Biochemist: The target is an XRE family transcriptional regulator from Cyanobacteriota: MNTRMRIRQVKEVEIEGLGEQIKQARLNCSKSLEQICDEVGVSRTYWYDIEKETLKGALSIENLRKIEQVLSVDFGVTLVGESNA

The starting antibody Fv, numbered sequentially along each chain, is: VH: QVQLKESGPGLVAPSQSLSITCTVSGFSLTRPSDHWVRQPPGKGLEWLGVIFSYGGETYNSALMSRVSISKDNSKSQVFLKMKSLQTDDTAMYYCARVRVIPGGLKQDYEYWGQGTSVTVSS VL: QAVVTQESALTTSPGETVTLTCRSSTGAVREFHGPNWVQEKPDHLFTGLIGGTSNRVPGVPARFSGSLIGDKAALTITGAQTEDEAIYFCALWYNGRWVFGGGTKLTVL

Predicted structure:
């Protein structure tokens, strides 16, 4: 058995206007809201909370990348440690 | 200044595959999306696809079965691969770096490569 | 599938103001289509001019401006110069893809 322990470190960033950007990307997409929610794996209520920026917690980077891929868009969110190329 | 340079085979036989490398040099303050575009002789521009800053990909639906885009950030390179080439795939091929501006859906075709000519002929 | 339409050719003179337009078959061009304008000069040299409807790419001369006019995106060249003779493409980001117009050949005489 491995005896190593991993310590989790959490990083959050604030992005102004991301909810409105997500809404506009949805409006530019031919998929229905129901289809988008199914593909991202969130409820319709959670989706509207994303767009309105009324989530109690942060939007996870995992869900953001799912949203970007489902909507075929890049919101330009860069995390510390990601390289420019 | 950011510069892009495409490097490709020049001449390709029909039914063969195409690989083009875009080498990016210079400094960028943002993580961009990298696009591939082609221009057949005497015609307009055709978008082939994109690899987004986060690594996701989207392709022109007419070509998606034949096109793939990948990148190697450690080498500052973006790759286009196409298979099953035919004579109507003859074109100038360009990589273009699109700047994504946070806080809006603003995307700028900021930098273009000089292009590389690909001729598909027997 | 969206079709983006531009004037095939326009002629202007040095010092004149000329406006190129970009129309979508799917309806009015809106900000979320991200209208982009790209210039092609001889030897297949492409330069980005305008993105996000009106955002001038750094280094582009101030005589180039972008806007929405009615249902169309527009590129306006205020005080055209002979070096502005080129082909101008617009592109719209529609349903996860860039759709390019056919290009407008601008002649400056």
């Amino acid at each position: 058995m491995n005896t190593r322990m991993r310590i989790r470190q959490v990083k959050e960033v604030e992005i102004e206007g991301l909810g409105e950007q997500i809404k506009q990307a949805r409006l530019n997409c031919s998929k229905s809201l129901e289809q988008i929610c199914d593909e991202v794996g969130v409820s319709r209520t959670y989706w509207y909370d994303i767009e309105k920026e009324t989530l109690k917690g942060a939007l996870s980077i995992e869900n953001l990348r799912k949203i970007e891929q489902v909507l075929s868009v890049d919101f330009g969110v860069t995390l510390v440690g990601e390289s420019n190329a | 200044q950011v510069q892009l340079k495409e490097s490709g085979p020049g001449l390709v036989a029909p039914s063969q595959s195409l690989s083009i490398t875009c080498t990016v040099s210079g400094f960028s303050l943002t993580r961009p999306s990298d696009h591939w575009v082609r221009q057949p002789p005497g015609k307009g521009l055709e978008w082939l696809g994109v690899i987004f800053s986060y690594g996701g990909e989207t392709y022109n639906s007419a070509l998606m079965s034949r096109v793939s885009i990948s990148k190697d950030n450690s080498k500052s390179q973006v790759f286009l691969k196409m298979k099953s080439l035919q004579t109507d795939d003859t074109a100038m091929y360009y990589c273009a770096r699109v700047r994504v501006i946070p806080g809006g859906l603003k995307q700028d075709y900021e930098y273009w490569g000089q292009g590389t000519s690909v001729t598909v002929s027997s | 599938q969206a079709v983006v339409t531009q004037e095939s050719a326009l002629t202007t003179s040095p010092g004149e103001t000329v406006t190129l337009t970009c129309r979508s078959s799917t309806g009015a061009v809106r900000e979320f289509h991200g209208p982009n304008w790209v210039q092609e000069k001889p030897d297949h040299l492409f330069t980005g001019l305008i993105g996000g409807t009106s955002n001038r790419v750094p280094g582009v001369p101030a005589r180039f401006s972008g806007s929405l006019i009615g249902d169309k995106a527009a590129l306006t060249i205020t005080g055209a110069q002979t070096e502005d003779e080129a082909i101008y493409f617009c592109a719209l980001w529609y349903n996860g893809r860039w759709v390019f117009g056919g290009g407008t050949k601008l002649t400056v005489l």

Structural biologist: Every structure and binding change here comes from a computer model's assessment of the interface, not from measurement.

Biochemist: What happens with VH Arg31 to Ala in CDR-H1 plus VH Tyr54 to Val in CDR-H2?

Structural biologist: The pair is predicted to be very harmful, leaving no reliable placement on the target. Tyr54 lies against target Arg65, Glu68 and Asp74 and hydrogen-bonds to the backbone of Glu68 and Val73, while Arg31 only grazes the surface. Losing tyrosine is the likelier cause, though the edits aren't separated.

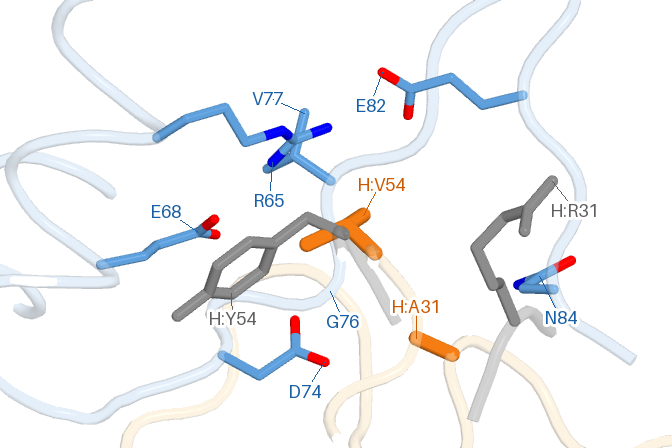
VH Tyr54 to Val and Arg31 to Ala near target Arg65, Glu68, Asp74 and Glu82, with old side chains gray, new ones orange and target residues blue. Each close-up shows one of several predicted models, with close polar atoms joined by dashes; the text follows the consensus of the predictions, so the two can differ.

Biochemist: And VH Phe52 to Pro, in CDR-H2?

Structural biologist: Expect a weaker binder. The phenyl ring covers target Ser72 and Val73, whereas proline rests on Asp74. VH Ser53 and Thr58 also lose their hydrogen bonds to the target, suggesting that proline distorts the loop.

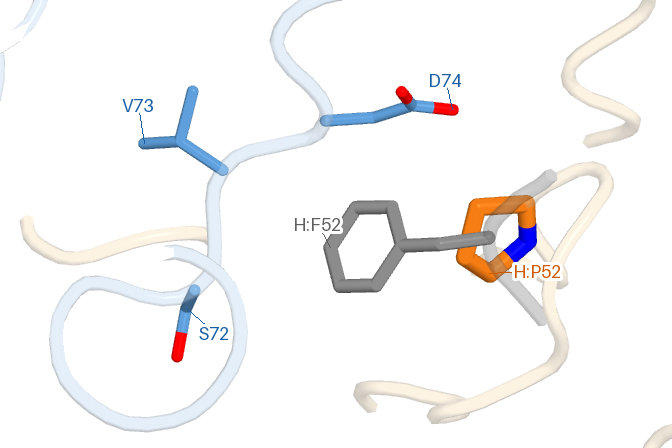
VH Phe52 to Pro beside target Ser72, Val73 and Asp74.

Biochemist: What about VL Phe32 to Leu, in CDR-L1?

Structural biologist: That is predicted to be helpful, and becomes the running best. Leucine gives up target Gln24 but keeps the packing and backbone hydrogen bond with Asn28. VL Asn95 now reaches target Cys29, so the smaller side chain may let the light chain settle closer.

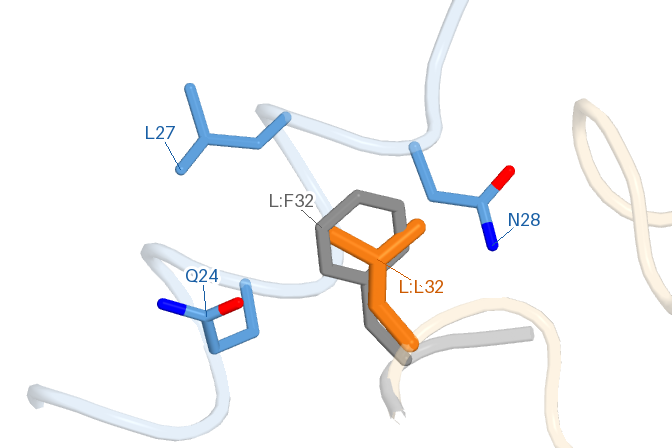
VL Phe32 to Leu with target Gln24, Leu27 and Asn28.

Biochemist: How does VL Trp93 to Leu, in CDR-L3, fare?

Structural biologist: It is expected to be a stronger binder and is carried forward. Both residues bond to target Asn28 through their backbone, so the bulky indole seems dispensable. VH Gly103 gains a main-chain hydrogen bond with target Phe75 and VH Tyr54 reaches Gln69, although VH Leu105 leaves Ala25 and Phe75.

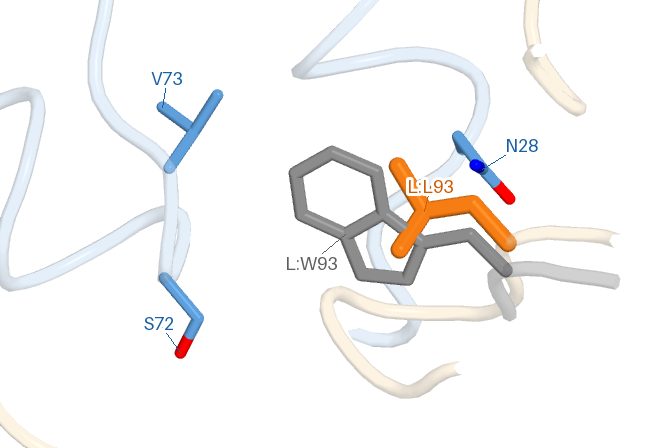
VL Trp93 to Leu near target Asn28, Ser72 and Val73.

Biochemist: And VH Ser33 to Asn, in CDR-H1?

Structural biologist: The prediction is harmless, with no gain, so serine stays. Asparagine reaches target Asp74 with a hydrogen bond that serine lacks here, and VH Arg31 forms a salt bridge to it. Losing the bond between VH Gly103 and target Phe75 may offset both.

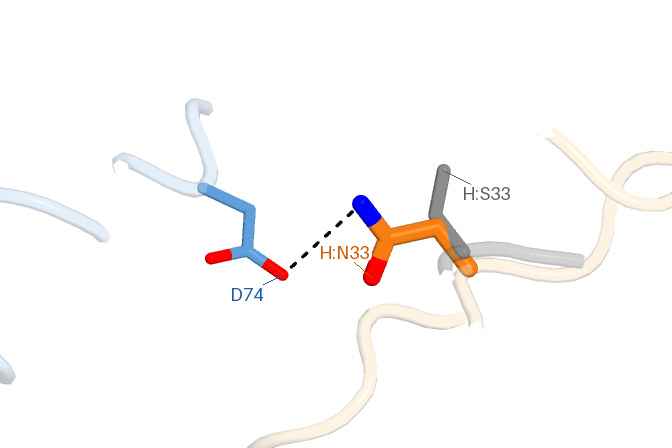
VH Ser33 to Asn beside target Asp74.

Biochemist: What does VH Arg97 to Val do, at the base of CDR-H3?

Structural biologist: It is predicted to be neutral and isn't kept. Arginine's hydrogen bond to the backbone of target Ala85 goes, as do CDR-H1 links to Glu82 and Asn84, while VH Val100 meets Phe75. The target's tail apparently contributes little.

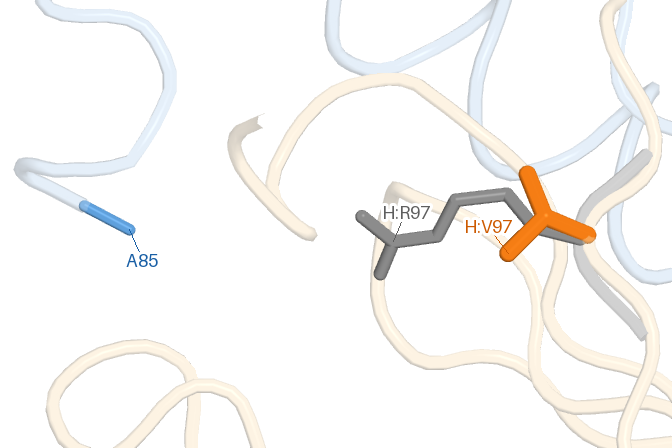
VH Arg97 to Val near target Ala85.

Biochemist: Suppose VH Leu105 to Phe, in CDR-H3, comes with VL Tyr94 to Glu, in CDR-L3?

Structural biologist: Together they are predicted to be harmful. The ring shifts the packing from target Gln21 and Gln24 to Gln24 and Ala25, and VH Gly103 loses its bond to Phe75. Either residue at VL 94 only brushes target Asn28. Added bulk or added charge could be responsible.

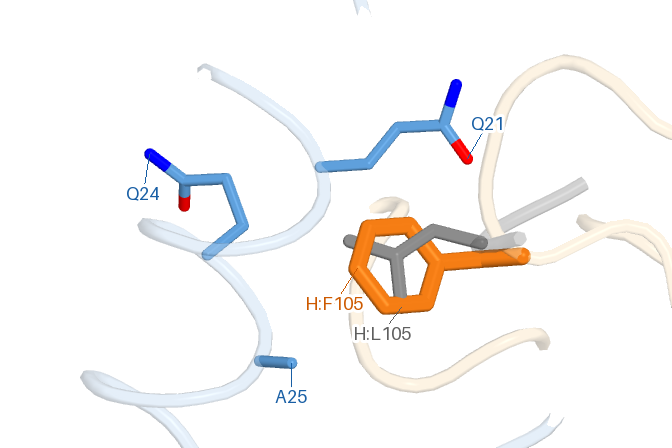
VH Leu105 to Phe against target Gln21, Gln24 and Ala25.

Biochemist: And VH Arg97 to Tyr with VL Gly96 to Asn, in CDR-L3?

Structural biologist: This variant is expected to be a stronger binder, and both edits enter the running best. Glycine hardly reaches the target. Asparagine hydrogen-bonds to the backbone of target Ala25 and Leu71, packs against Asn28 and Val73, and bonds to Asn28 through its own backbone. The pose shifts, releasing contacts with the tail, and Tyr97 makes no lasting contact. Asparagine looks the likelier contributor, but the pair can't establish that.

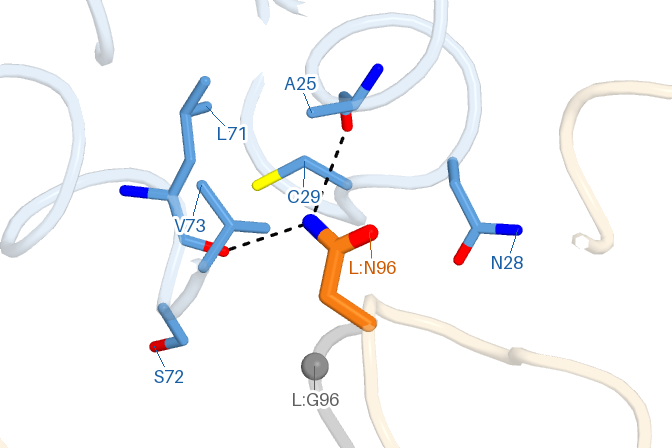
VL Gly96 to Asn among target Ala25, Asn28, Leu71 and Val73.

Biochemist: What of VH Leu105 to Ala with VL Asn96 to Gly?

Structural biologist: A weaker binder is expected. Glycine forfeits asparagine's whole network, while alanine trades packing on target Gln21 for a backbone hydrogen bond. The larger loss of contact is at VL 96.

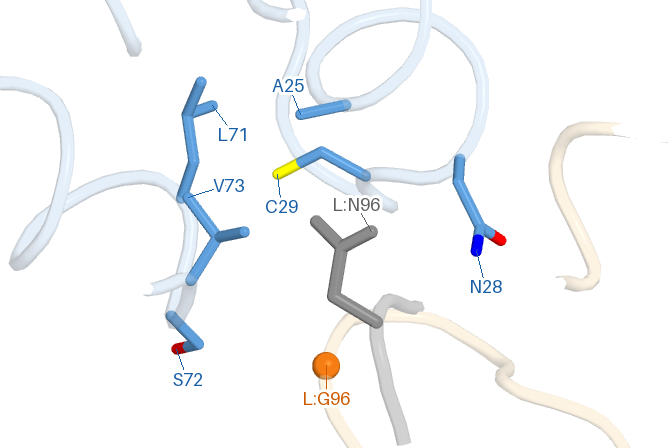
VL Asn96 to Gly among target Ala25, Asn28, Leu71 and Val73.

Biochemist: How about VL Leu32 to Met plus VL Arg97 to Ile, in CDR-L3?

Structural biologist: The combination is predicted to be harmful. Leucine by now packs against target Gln24, Leu27 and Asn28; methionine loses the Asn28 packing and a backbone bond to Gln24. Isoleucine drops arginine's faint contact with target Ser72. Either could matter.

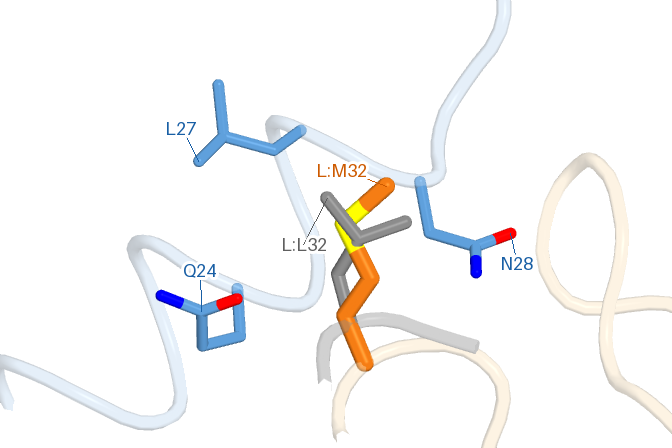
VL Leu32 to Met with target Gln24, Leu27 and Asn28.

Biochemist: And VH Leu105 to Gln alone?

Structural biologist: It is predicted to be harmless, and the running best stands. Glutamine leaves target Gln21 and skims Glu20, while VH Gly103 picks up a bond to Gln21. This position doesn't seem to need a hydrophobic side chain.

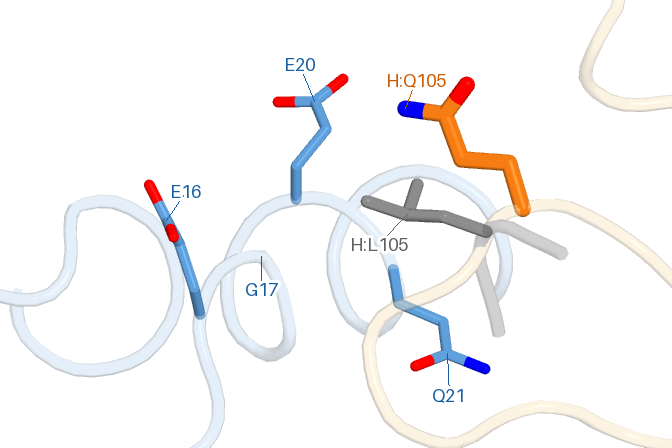
VH Leu105 to Gln near target Glu20 and Gln21.

Biochemist: What follows from VL Leu93 to Val with VL Asn96 to Phe?

Structural biologist: A much weaker binder is expected. Phenylalanine lies on target Val73 and Asp74, with none of asparagine's hydrogen bonds. Both Val93 and VL Leu32 lack their former backbone bonds to target Asn28. The ring may be too large for the site, though valine could share the blame.

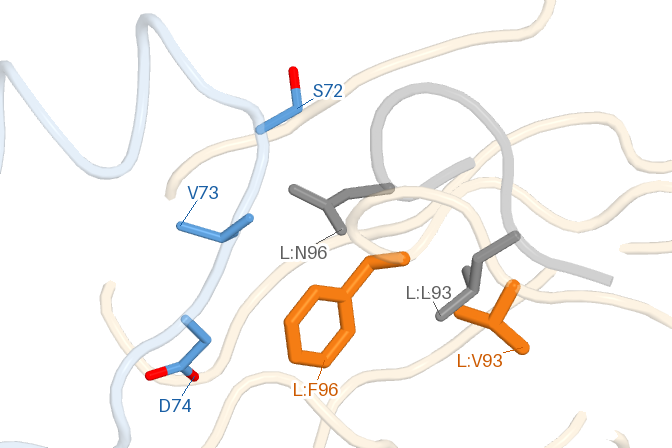
VL Asn96 to Phe and Leu93 to Val near target Ser72, Val73 and Asp74, with the old binder laid onto the new pose.

Biochemist: And VH Thr30 to Ile, in CDR-H1, with VH Tyr54 to Ile?

Structural biologist: These are predicted to be harmful together. Ile54 still packs against target Arg65, Glu68 and Asp74, but loses the hydrogen bonds to the Glu68 and Val73 backbone. Ile30 loses only a glancing contact with target Thr78, so the missing tyrosine hydroxyl is the more plausible cause.

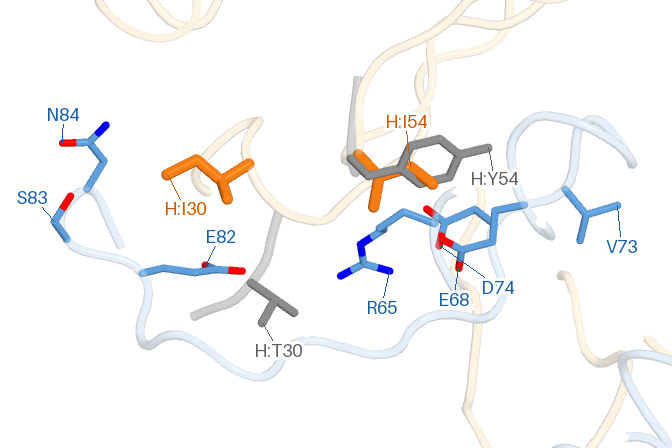
VH Tyr54 to Ile and Thr30 to Ile with target Arg65, Glu68, Val73 and Asp74.

Biochemist: What about VH Leu105 to Ala with VL Leu32 to Phe?

Structural biologist: The pair is predicted to be harmless but isn't adopted. Phenylalanine matches leucine's contacts with target Gln24, Leu27 and Asn28. Alanine leaves Gln21, which the VH Ile101 and Gly103 backbones take up. Its tolerance here suggests that the earlier loss with Ala105 came from removing VL Asn96.

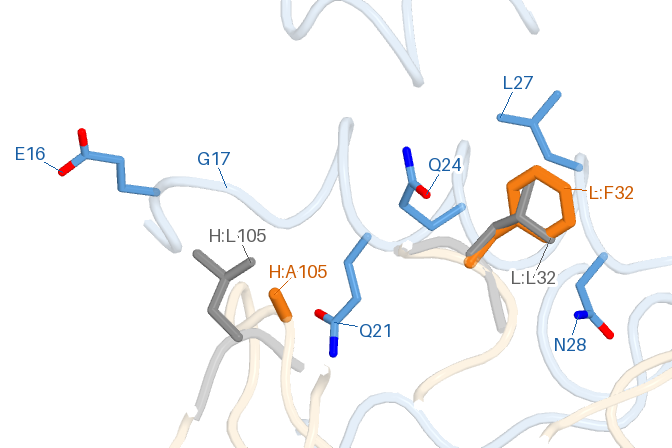
VL Leu32 to Phe and VH Leu105 to Ala near target Gln21, Gln24, Leu27 and Asn28.

Biochemist: And VH Leu29 to Ser, in CDR-H1, with VL Asn96 to Leu?

Structural biologist: Expect a far weaker binder. Leu96 fills the site, touching target Ala25, Asn28, Cys29 and Leu71, but its side chain cannot hydrogen-bond. Ser29 loses just a marginal contact with target Asn84, though an effect on loop shape is possible. Filling the space at VL 96 is probably not enough.

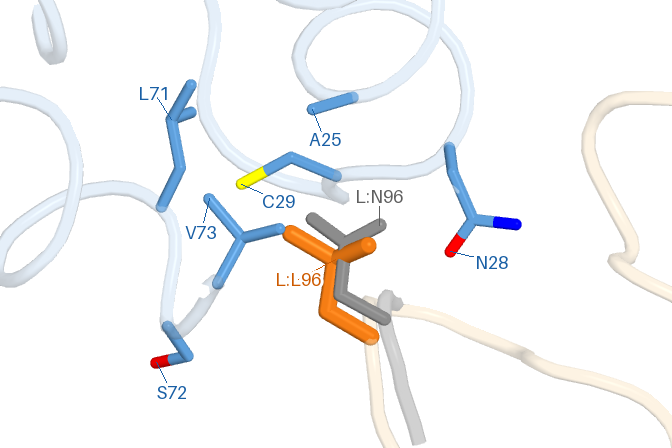
VL Asn96 to Leu among target Ala25, Asn28, Cys29 and Leu71.

Biochemist: How does VH Thr30 to Glu do?

Structural biologist: No real change is predicted, so threonine remains. Both side chains only graze target Thr78, and this peripheral spot seems to accept a charge.

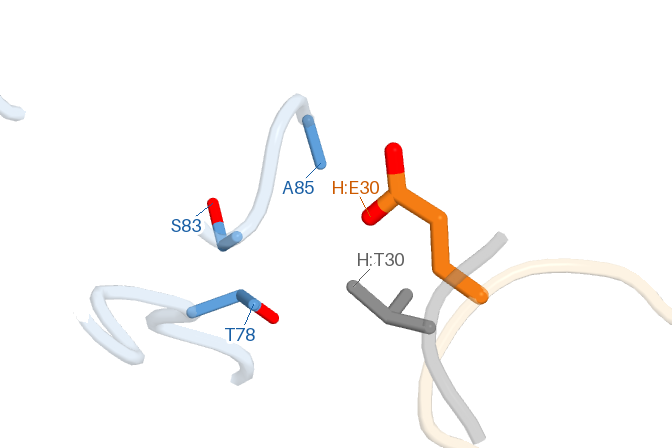
VH Thr30 to Glu near target Thr78, Ser83 and Ala85.

Biochemist: And VL Asn96 to Asp?

Structural biologist: That is predicted to be severely harmful, and no dependable complex emerges. Aspartate has nearly the same shape, but presumably faces the backbone carbonyls of target Ala25 and Leu71 with a negative charge and no hydrogen to donate. This single edit points to the amide as what matters.

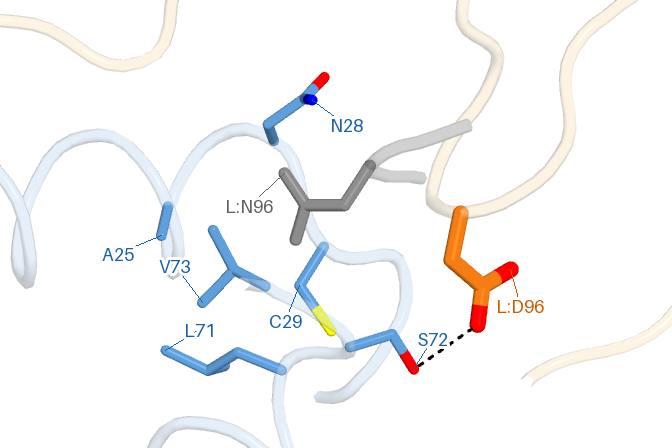
VL Asn96 to Asp among target Ala25, Asn28, Leu71 and Val73.

Biochemist: What about VH Phe52 to Arg?

Structural biologist: It is expected to be a much weaker binder. Arginine keeps the packing on target Ser72, Val73 and Asp74 and adds a hydrogen bond to the Ser72 backbone, so the contacts don't explain the drop. Partly burying a charge may be costly.

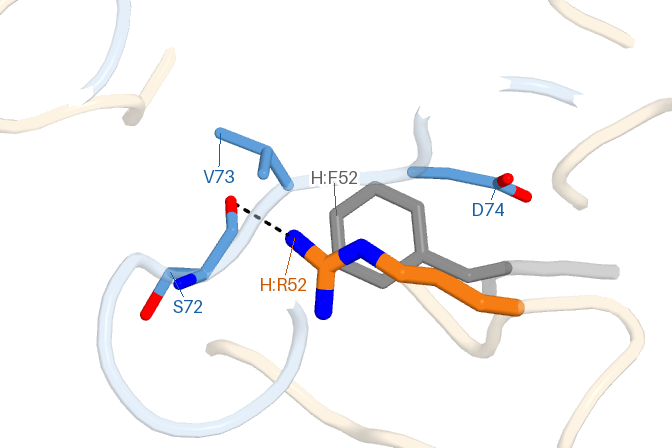
VH Phe52 to Arg beside target Ser72, Val73 and Asp74.

Biochemist: Which design comes out best overall?

Structural biologist: The one with VL Phe32 to Leu, VL Trp93 to Leu, VL Gly96 to Asn and VH Arg97 to Tyr. It has a confidently modelled interface and is expected to be a far stronger binder than the start: VH: QVQLKESGPGLVAPSQSLSITCTVSGFSLTRPSDHWVRQPPGKGLEWLGVIFSYGGETYNSALMSRVSISKDNSKSQVFLKMKSLQTDDTAMYYCAYVRVIPGGLKQDYEYWGQGTSVTVSS VL: QAVVTQESALTTSPGETVTLTCRSSTGAVRELHGPNWVQEKPDHLFTGLIGGTSNRVPGVPARFSGSLIGDKAALTITGAQTEDEAIYFCALLYNNRWVFGGGTKLTVL

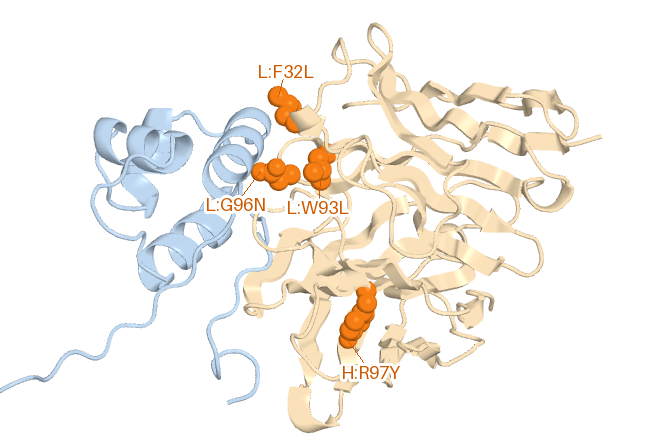
The final complex, target pale blue and binder pale orange, with side chains that differ from the start as orange spheres.

Biochemist: So what does this target want from a binder?

Structural biologist: The predictions favor a small, neutral hydrogen-bond donor, asparagine, at VL 96, linking the backbone of target Ala25 and Leu71. Around it, VL Leu32, Leu93 and Asn95 hold target Asn28 through their backbones. Leucine is preferred to tryptophan at VL 93, while its edge over phenylalanine at VL 32 may depend on context.

On the heavy chain they favor aromatics: Phe52 over target Ser72 to Asp74, and Tyr54 bonding to the Glu68 and Val73 backbone. VH Ser33 and Ser53 support these by bonding to target Asp74, Thr58 to Ser72 and Gly103 to Phe75.

VH 30, 97 and 105 tolerate some variation, and the target's tail seems to offer little. The things to avoid are proline or arginine at VH 52, aspartate at VL 96 and, on the evidence of paired edits, glycine or hydrophobic side chains at VL 96 and aliphatic ones at VH 54.